Student: One lysine on a strand of the target meets an asparagine, a glutamate and a phenylalanine from three different antibody loops. The target is small ribosomal subunit protein uS17 from the Parcubacteria group, and the binder is an antibody Fv.

Target: MKNTKESQSTTVKSTAKKRQFTGVVESVSESKTIRVRVKTQKMHKKYRKQYTESTKYAVHDEKEQAIIGNTVVFEECRPLSKSKRWRLISVIS

Starting design: VH: EVQLVQSGAEVKKPGSSVKVSCKASGGSIRNALNSWVRQAPGQGLEWMGAIILEIDKTNYAQKFQGRVTITADESTSTAYMELSSLRSEDTAVYYCARRELFIPGPEYWGQGTLVTVSS VL: NFMLTQPHSVSESPGKTVTISCTRSSGSIASQPVQWYQQRPGSAPTTVIYENDKRASGVPDRFSGSIDSSSNSASLTISGLKTEDEADYYCQSEIPKTALAIFGGGTKLTVL

This is the structural model for those sequences.
Amino acid sequence: MKNTKESQSTTVKSTAKKRQFTGVVESVSESKTIRVRVKTQKMHKKYRKQYTESTKYAVHDEKEQAIIGNTVVFEECRPLSKSKRWRLISVIS
Amino acid sequence: EVQLVQSGAEVKKPGSSVKVSCKASGGSIRNALNSWVRQAPGQGLEWMGAIILEIDKTNYAQKFQGRVTITADESTSTAYMELSSLRSEDTAVYYCARRELFIPGPEYWGQGTLVTVSS
Amino acid sequence: NFMLTQPHSVSESPGKTVTISCTRSSGSIASQPVQWYQQRPGSAPTTVIYENDKRASGVPDRFSGSIDSSSNSASLTISGLKTEDEADYYCQSEIPKTALAIFGGGTKLTVL
């Protein structure tokens, strides 16, 4: 193995834990791409009020497993395209 | 925990319509899959359709397409199923069922509504 | 479309173990999560297993679920059978791309 002066930590960036989200599949109309809606609880800094934010993600579904209405878990991955840097991990309901 | 309470039993004549309500306590009706399932006497469970308010999606089983309308009212936490052009074979117990979409969990079931179609 | 096939009935003695099968006719059993519902006579269904193997709240740990890709089936296993377990049991899955829910035909469990 070609290790440098930090041979035991040469892959520190590649070992960072990837972010995961849970959301609901809203669209499956594109080949191997699903659109997933995620809801996030946030705190407004200035007013100190909780609010819910809704975000859509383009998620790669290699096996074309997911359907509209599924609850899915997906995670960050290397970019597969200009807008697709997330991949399906599991269909949980 | 989610509790679902349905409207009471109904007796209907052939050719009429029925609208069954399902009021939820707890959880958000907007963030749930709201389904309707029926069971004819002595028979198994038959999926009719479902609505998801959050993604503006409604799906119906092909058998009921054109006769069933599923709606939901967020302000009252109530889902509705309306079945038109009733026939005697529509005599069944009608169940609502609900699953949270953004949190893993089981489906919860209403107590059922008996709809009897007879002349 | 596919079918979910269950035995019409099963029976076993109190304290024993029973397994109820749910075989998918086409496509992989693993493609969508499987749920199991219990329906006692005269009552609404209740969820006992969701996400293949997760117990719903209040369900005893003697209830367990599994899937097996080699037989293309799901199974509900009830150990330490009690007379209160006497009920109809339904498996359920969804058809990919159509969001149509499919129920098995149901299994009547008798505890003798």

How should I read the comparisons?

Tutor: All structures and binding outcomes here are computed, not measured. Numbering runs sequentially along each chain rather than by an antibody scheme. Antibody residues carry VH or VL, and the rest, like that lysine, K39, belong to the target.

Student: The first round is VL P96→K, in CDR-L3, where the proline grazes Q65 and I67. Is that a gain or a loss for binding?

Tutor: A predicted gain, so it is carried forward. The lysine only brushes I67, and the contacts don't explain the improvement.

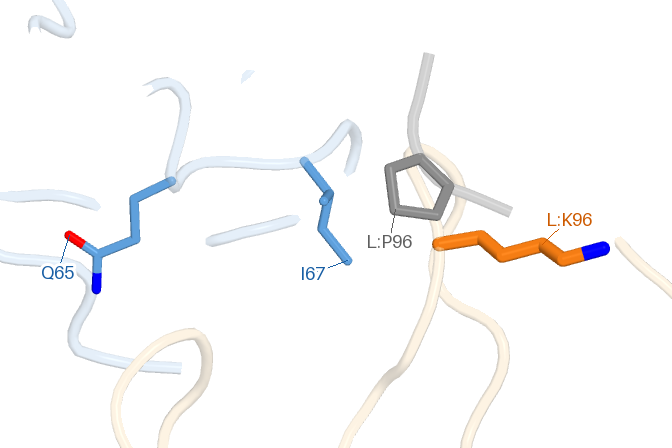
VL P96→K, with the old side chain in gray, the new one in orange, and target Q65 and I67 in blue. Dashes in these pictures mark polar contacts in a single prediction; some don't hold up in repeat predictions, and the text doesn't count them.

Student: VH E54, in CDR-H2, lies against R37 and K39 and forms salt bridges with both. Does VH E54→F sacrifice binding strength?

Tutor: Yes, predicted strength falls sharply, and the glutamate stays. No reliable pose emerges, but a neutral ring cannot replace a carboxylate between two positive side chains, which is probably the cost.

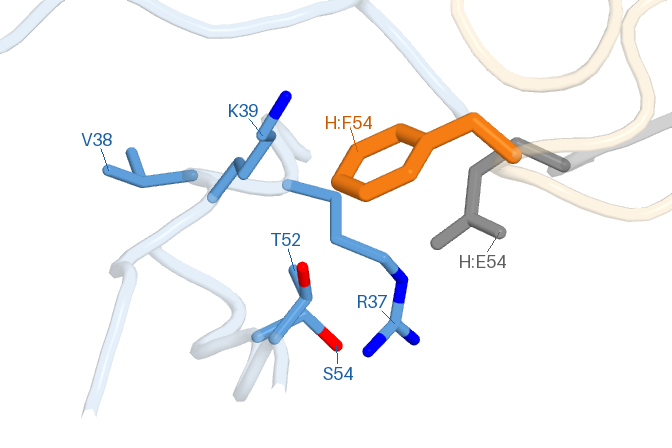
VH E54→F with target R37, V38 and K39.

Student: Next door, VH I55 rests against E26. Would VH I55→Y hurt how the antibody sticks?

Tutor: Yes, it's predicted to hurt badly. The complex cannot be placed with confidence, so I can only infer that tyrosine is too bulky for the isoleucine's space.

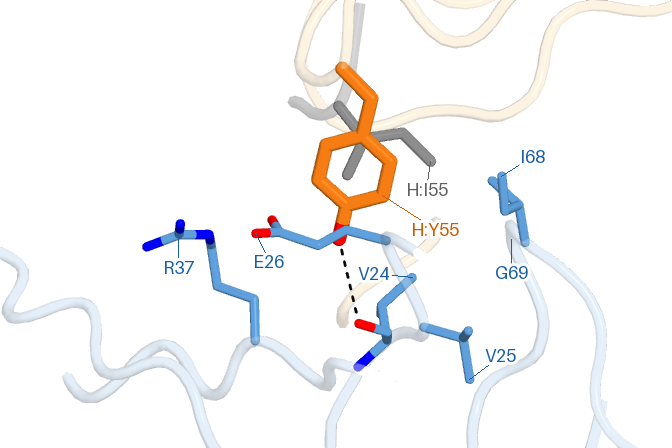
VH I55→Y with target V24, E26, R37 and I68.

Student: VL I95, in CDR-L3, has no consistent contact with the target. With VL I95→D, would the antibody hold on more firmly?

Tutor: Yes, more firmly in the prediction, and the change joins the best design so far. The aspartate just grazes I67, while VH F102 gains contact with V38. An indirect effect on how the loops sit is plausible.

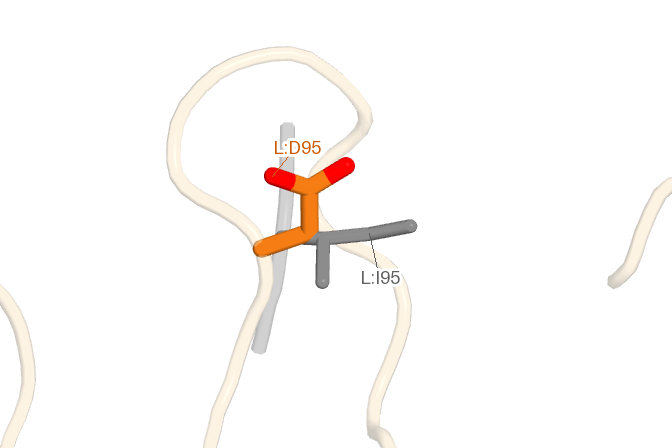
VL I95→D, with no target residue near enough to draw.

Student: VL P33, in CDR-L1, nestles against V91, I92 and S93 at the target's C-terminus. Does VL P33→Y make the antibody less sticky?

Tutor: Yes, it's expected to be far less sticky, so proline stays. There is no trustworthy pose to inspect. Perhaps a snug spot for a compact ring cannot take a long aromatic side chain.

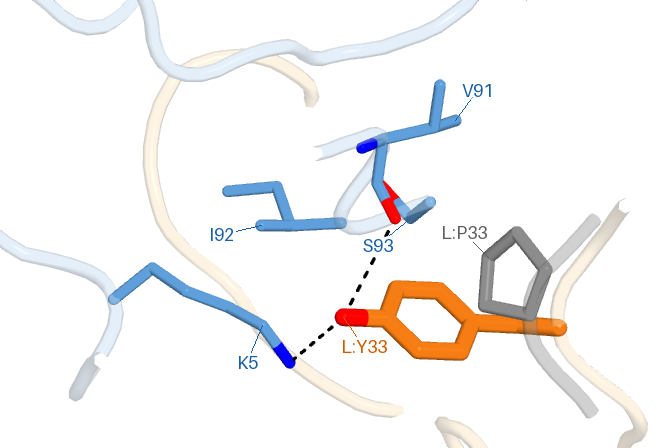
VL P33→Y with target K5, V91, I92 and S93.

Student: VH N31, in CDR-H1, touches K39 and hydrogen-bonds to it. Is VH N31→Q a gain or a loss?

Tutor: Seemingly neither: the prediction is a wash, and asparagine is retained. The longer glutamine still touches K39 without the hydrogen bond, suggesting that this bond contributes little.

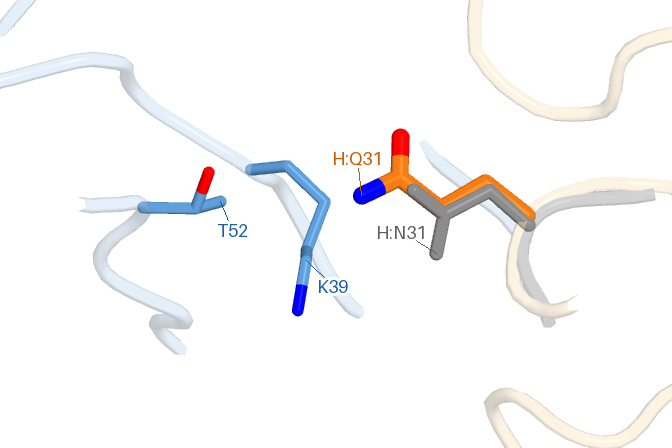
VH N31→Q with target K39 and T52.

Student: This round pairs VH R99→T with VL K96→V. The arginine, in CDR-H3, hydrogen-bonds to T71, S93 and the G69 backbone, and leans on S93. The lysine by now bonds to the E64 backbone and touches E64, Q65 and I67. Does the pair sacrifice strength?

Tutor: Yes, a great deal of computed strength, and neither change is kept. No dependable pose results. Both replacements are shorter and probably give up hydrogen bonds, but this round cannot divide the blame.

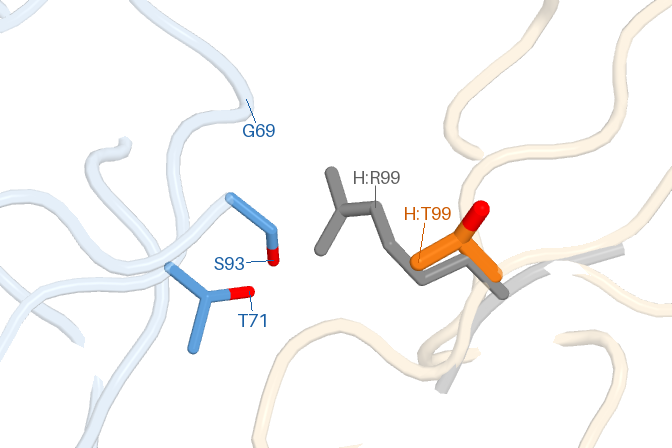
VH R99→T, with the variant laid onto the earlier design's pose, beside target G69, T71 and S93.

Student: VL L100, in CDR-L3, makes no lasting target contact. Would VL L100→E hurt?

Tutor: No, it should actually help, according to the prediction, and it is adopted. The glutamate makes no lasting contact either, and VH F102 loses its contact with R37. Nothing in those contacts accounts for the gain.

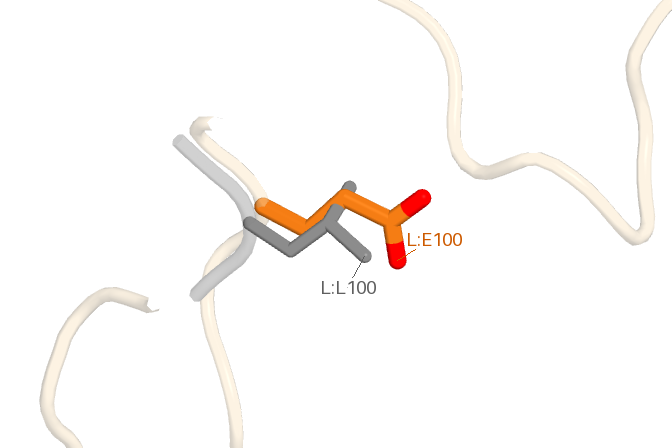
VL L100→E, with no target residue close enough to show.

Student: VH I55 now lies against both V24 and E26. With VH I55→E, would the hold be firmer?

Tutor: No, the modelled hold is much less firm. The glutamate forms a salt bridge with R37 but sits close to the negative E26, and VH F102 trades G23 for R37. Repulsion and lost hydrophobic packing probably outweigh the new bridge. Given the tyrosine result too, this spot seems to suit a medium-sized nonpolar side chain.

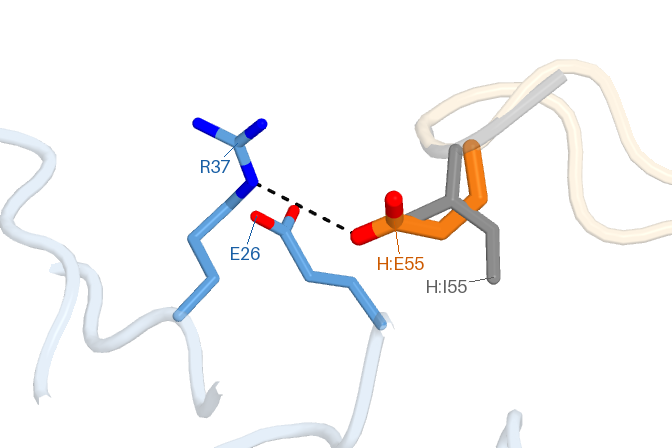
VH I55→E, with the old binder laid onto the new pose, beside target E26 and R37.

Student: VH R99→G comes alone, replacing the arginine that bonds to G69, T71 and S93. Does the antibody become less sticky?

Tutor: Yes, far less sticky by prediction, with no convincing pose. Glycine has no side chain to make those bonds and may also loosen the loop. Losing the arginine could therefore be enough to explain the earlier paired result.

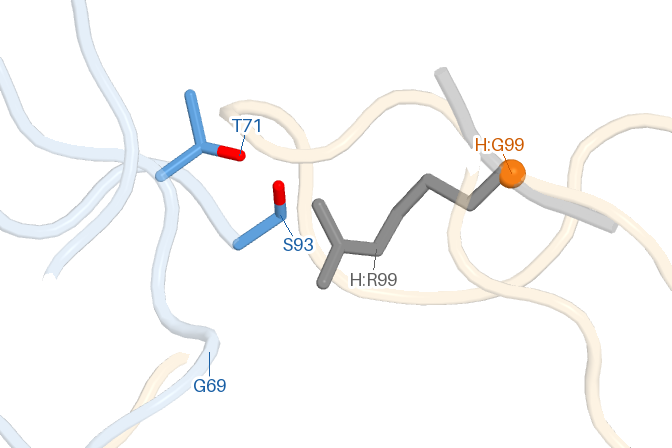
VH R99→G, with the variant laid onto the earlier design's pose, beside target G69, T71 and S93.

Student: VH L101, in CDR-H3, sits against V24 while its backbone hydrogen-bonds to T71. Is VH L101→Y a gain or a loss?

Tutor: A large predicted loss, so leucine remains. The pose is uncertain, but the bigger ring may crowd V24 and pull the backbone away from T71.

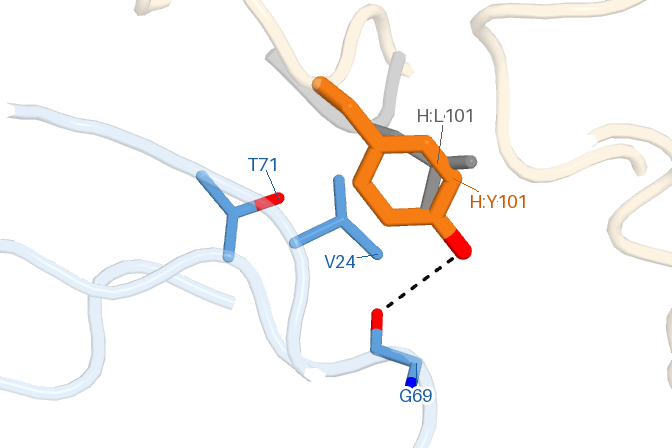
VH L101→Y with target V24, G69 and T71.

Student: Now VH L33→E comes with VL E94→V. The leucine, in CDR-H1, has no regular target contact, while the CDR-L3 glutamate touches I67 and hydrogen-bonds to N70. Do these changes sacrifice strength?

Tutor: No, predicted strength improves, and both enter the best design so far. VH E33 finds no regular partner, and VL V94 only skims I67, without the N70 bond. The contacts leave the gain unexplained, and neither change can take the credit alone.

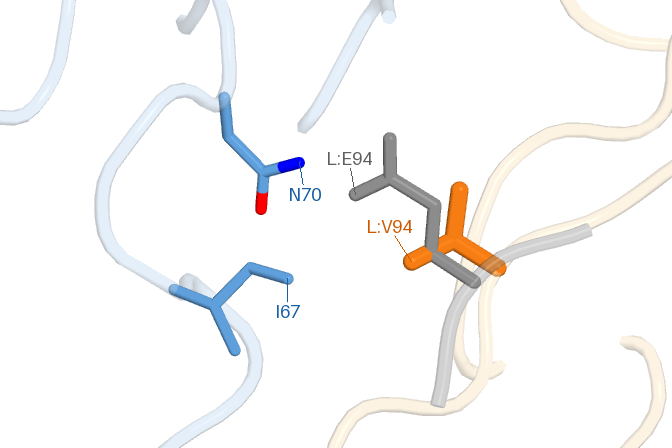
VL E94→V with target I67 and N70.

Student: VL P33 still meets V91, I92 and S93. Would VL P33→L hurt?

Tutor: Yes, it's predicted to hurt. Leucine keeps only I92. Being nonpolar is apparently not enough, and proline's compact shape or fixed backbone may be what lets it meet all three.

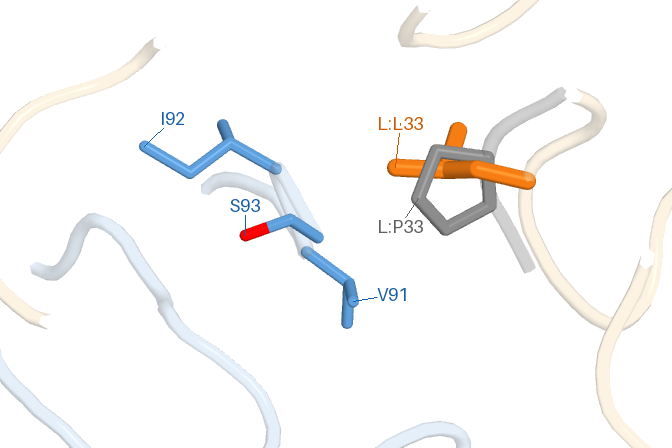
VL P33→L with target V91, I92 and S93.

Student: VH F102, in CDR-H3, covers G23, V24, V38 and K39. With VH F102→L, would the antibody hold more firmly?

Tutor: No, less firmly as modelled, so phenylalanine stays. Leucine reaches G23 and K39 but misses both valines. The broad, flat ring probably spans these two strands better, especially over a glycine, which has no side chain in the way.

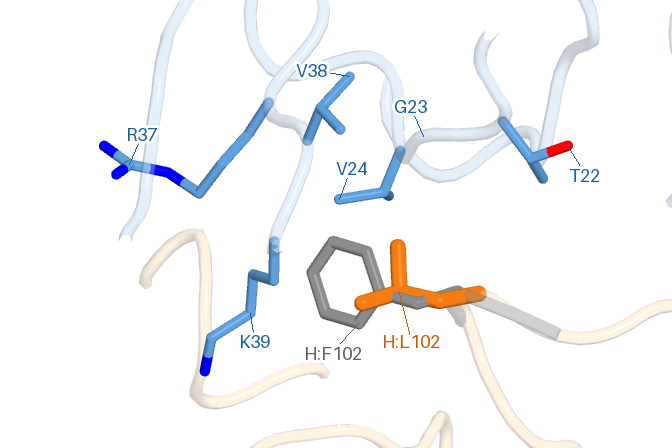
VH F102→L with target G23, V24, V38 and K39.

Student: VL P33→F replaces that same proline beside V91, I92 and S93. Does the antibody become less sticky?

Tutor: Yes, it's computed to be much less sticky. The pose shifts, and the ring touches I92 along with N3, T4 and K5 near the target's N-terminus. VH E33, VH E107 and VH W109 pick up M1, but VL Q32 loses its hydrogen bonds to N70 and the Q65 backbone, and VH F102 loses V38. The bulk seems to displace the antibody, and the new contacts do not compensate.

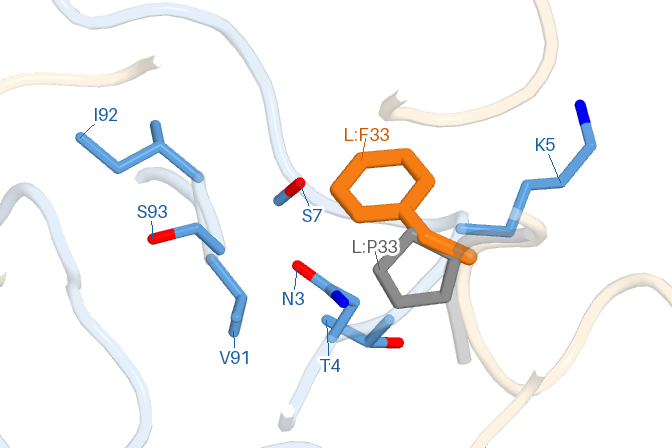
VL P33→F, with the old binder laid onto the new pose, beside target N3, T4, K5, V91, I92 and S93.

Student: VH I52, in CDR-H2, rests on G69. Is VH I52→L a gain or a loss?

Tutor: Seemingly neither: predicted binding is about the same, and isoleucine is kept. Leucine also rests on G69, though VH F102 loses G23 and V38. Either isomer appears to serve.

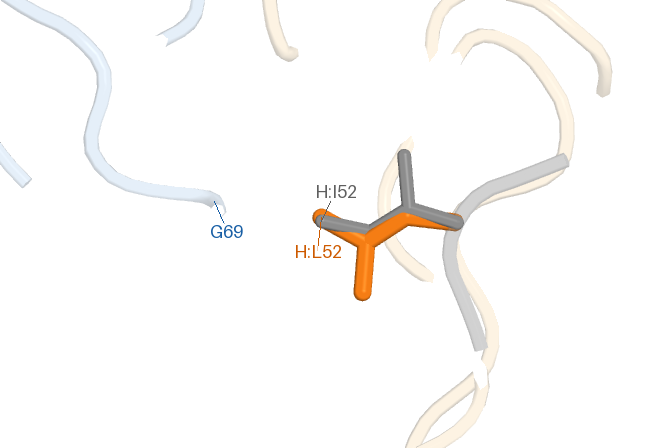
VH I52→L with target G69.

Student: Which design comes out best overall?

Tutor: The one carrying VH L33→E, VL E94→V, VL I95→D, VL P96→K and VL L100→E. Its predicted binding is far better than the starting design's, and its interface is modelled with confidence.

Final design: VH: EVQLVQSGAEVKKPGSSVKVSCKASGGSIRNAENSWVRQAPGQGLEWMGAIILEIDKTNYAQKFQGRVTITADESTSTAYMELSSLRSEDTAVYYCARRELFIPGPEYWGQGTLVTVSS VL: NFMLTQPHSVSESPGKTVTISCTRSSGSIASQPVQWYQQRPGSAPTTVIYENDKRASGVPDRFSGSIDSSSNSASLTISGLKTEDEADYYCQSVDKKTAEAIFGGGTKLTVL

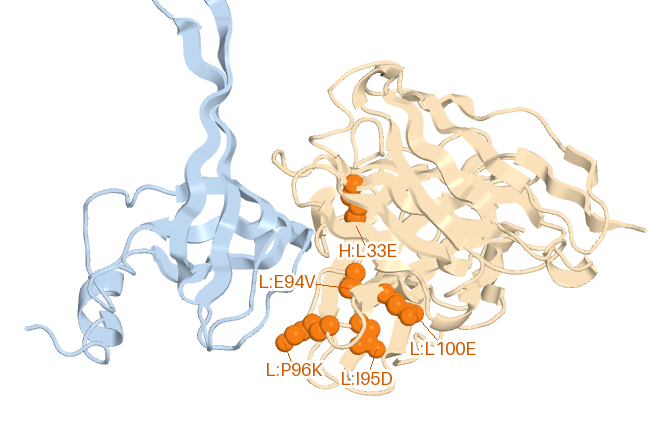
The whole final complex, with the target pale blue, the binder pale orange, and side chains that differ from the start as orange spheres.

Student: So what does this target want from a binder?

Tutor: The predictions favor two polar anchors: a glutamate at VH 54 pairing with R37 and K39, and an arginine at VH 99 bonding to G69, T71 and S93. Around them they favor closely fitted nonpolar side chains: VH I55 and VH L101 against V24, the ring of VH F102 across G23, V24, V38 and K39, and compact VL P33 against the C-terminus.

VH 31 and VH 52 each tolerate a conservative change. The favored changes cluster in CDR-L3, at the edge of the contact near I67: lysine at VL 96, acids at VL 95 and VL 100, and valine at VL 94 when paired with glutamate at VH 33. Their benefit may be indirect.

The predictions argue against removing either anchor, putting a negative charge next to E26, shrinking VH F102, replacing VL P33 with something larger, or forcing tyrosine into VH 55 or VH 101.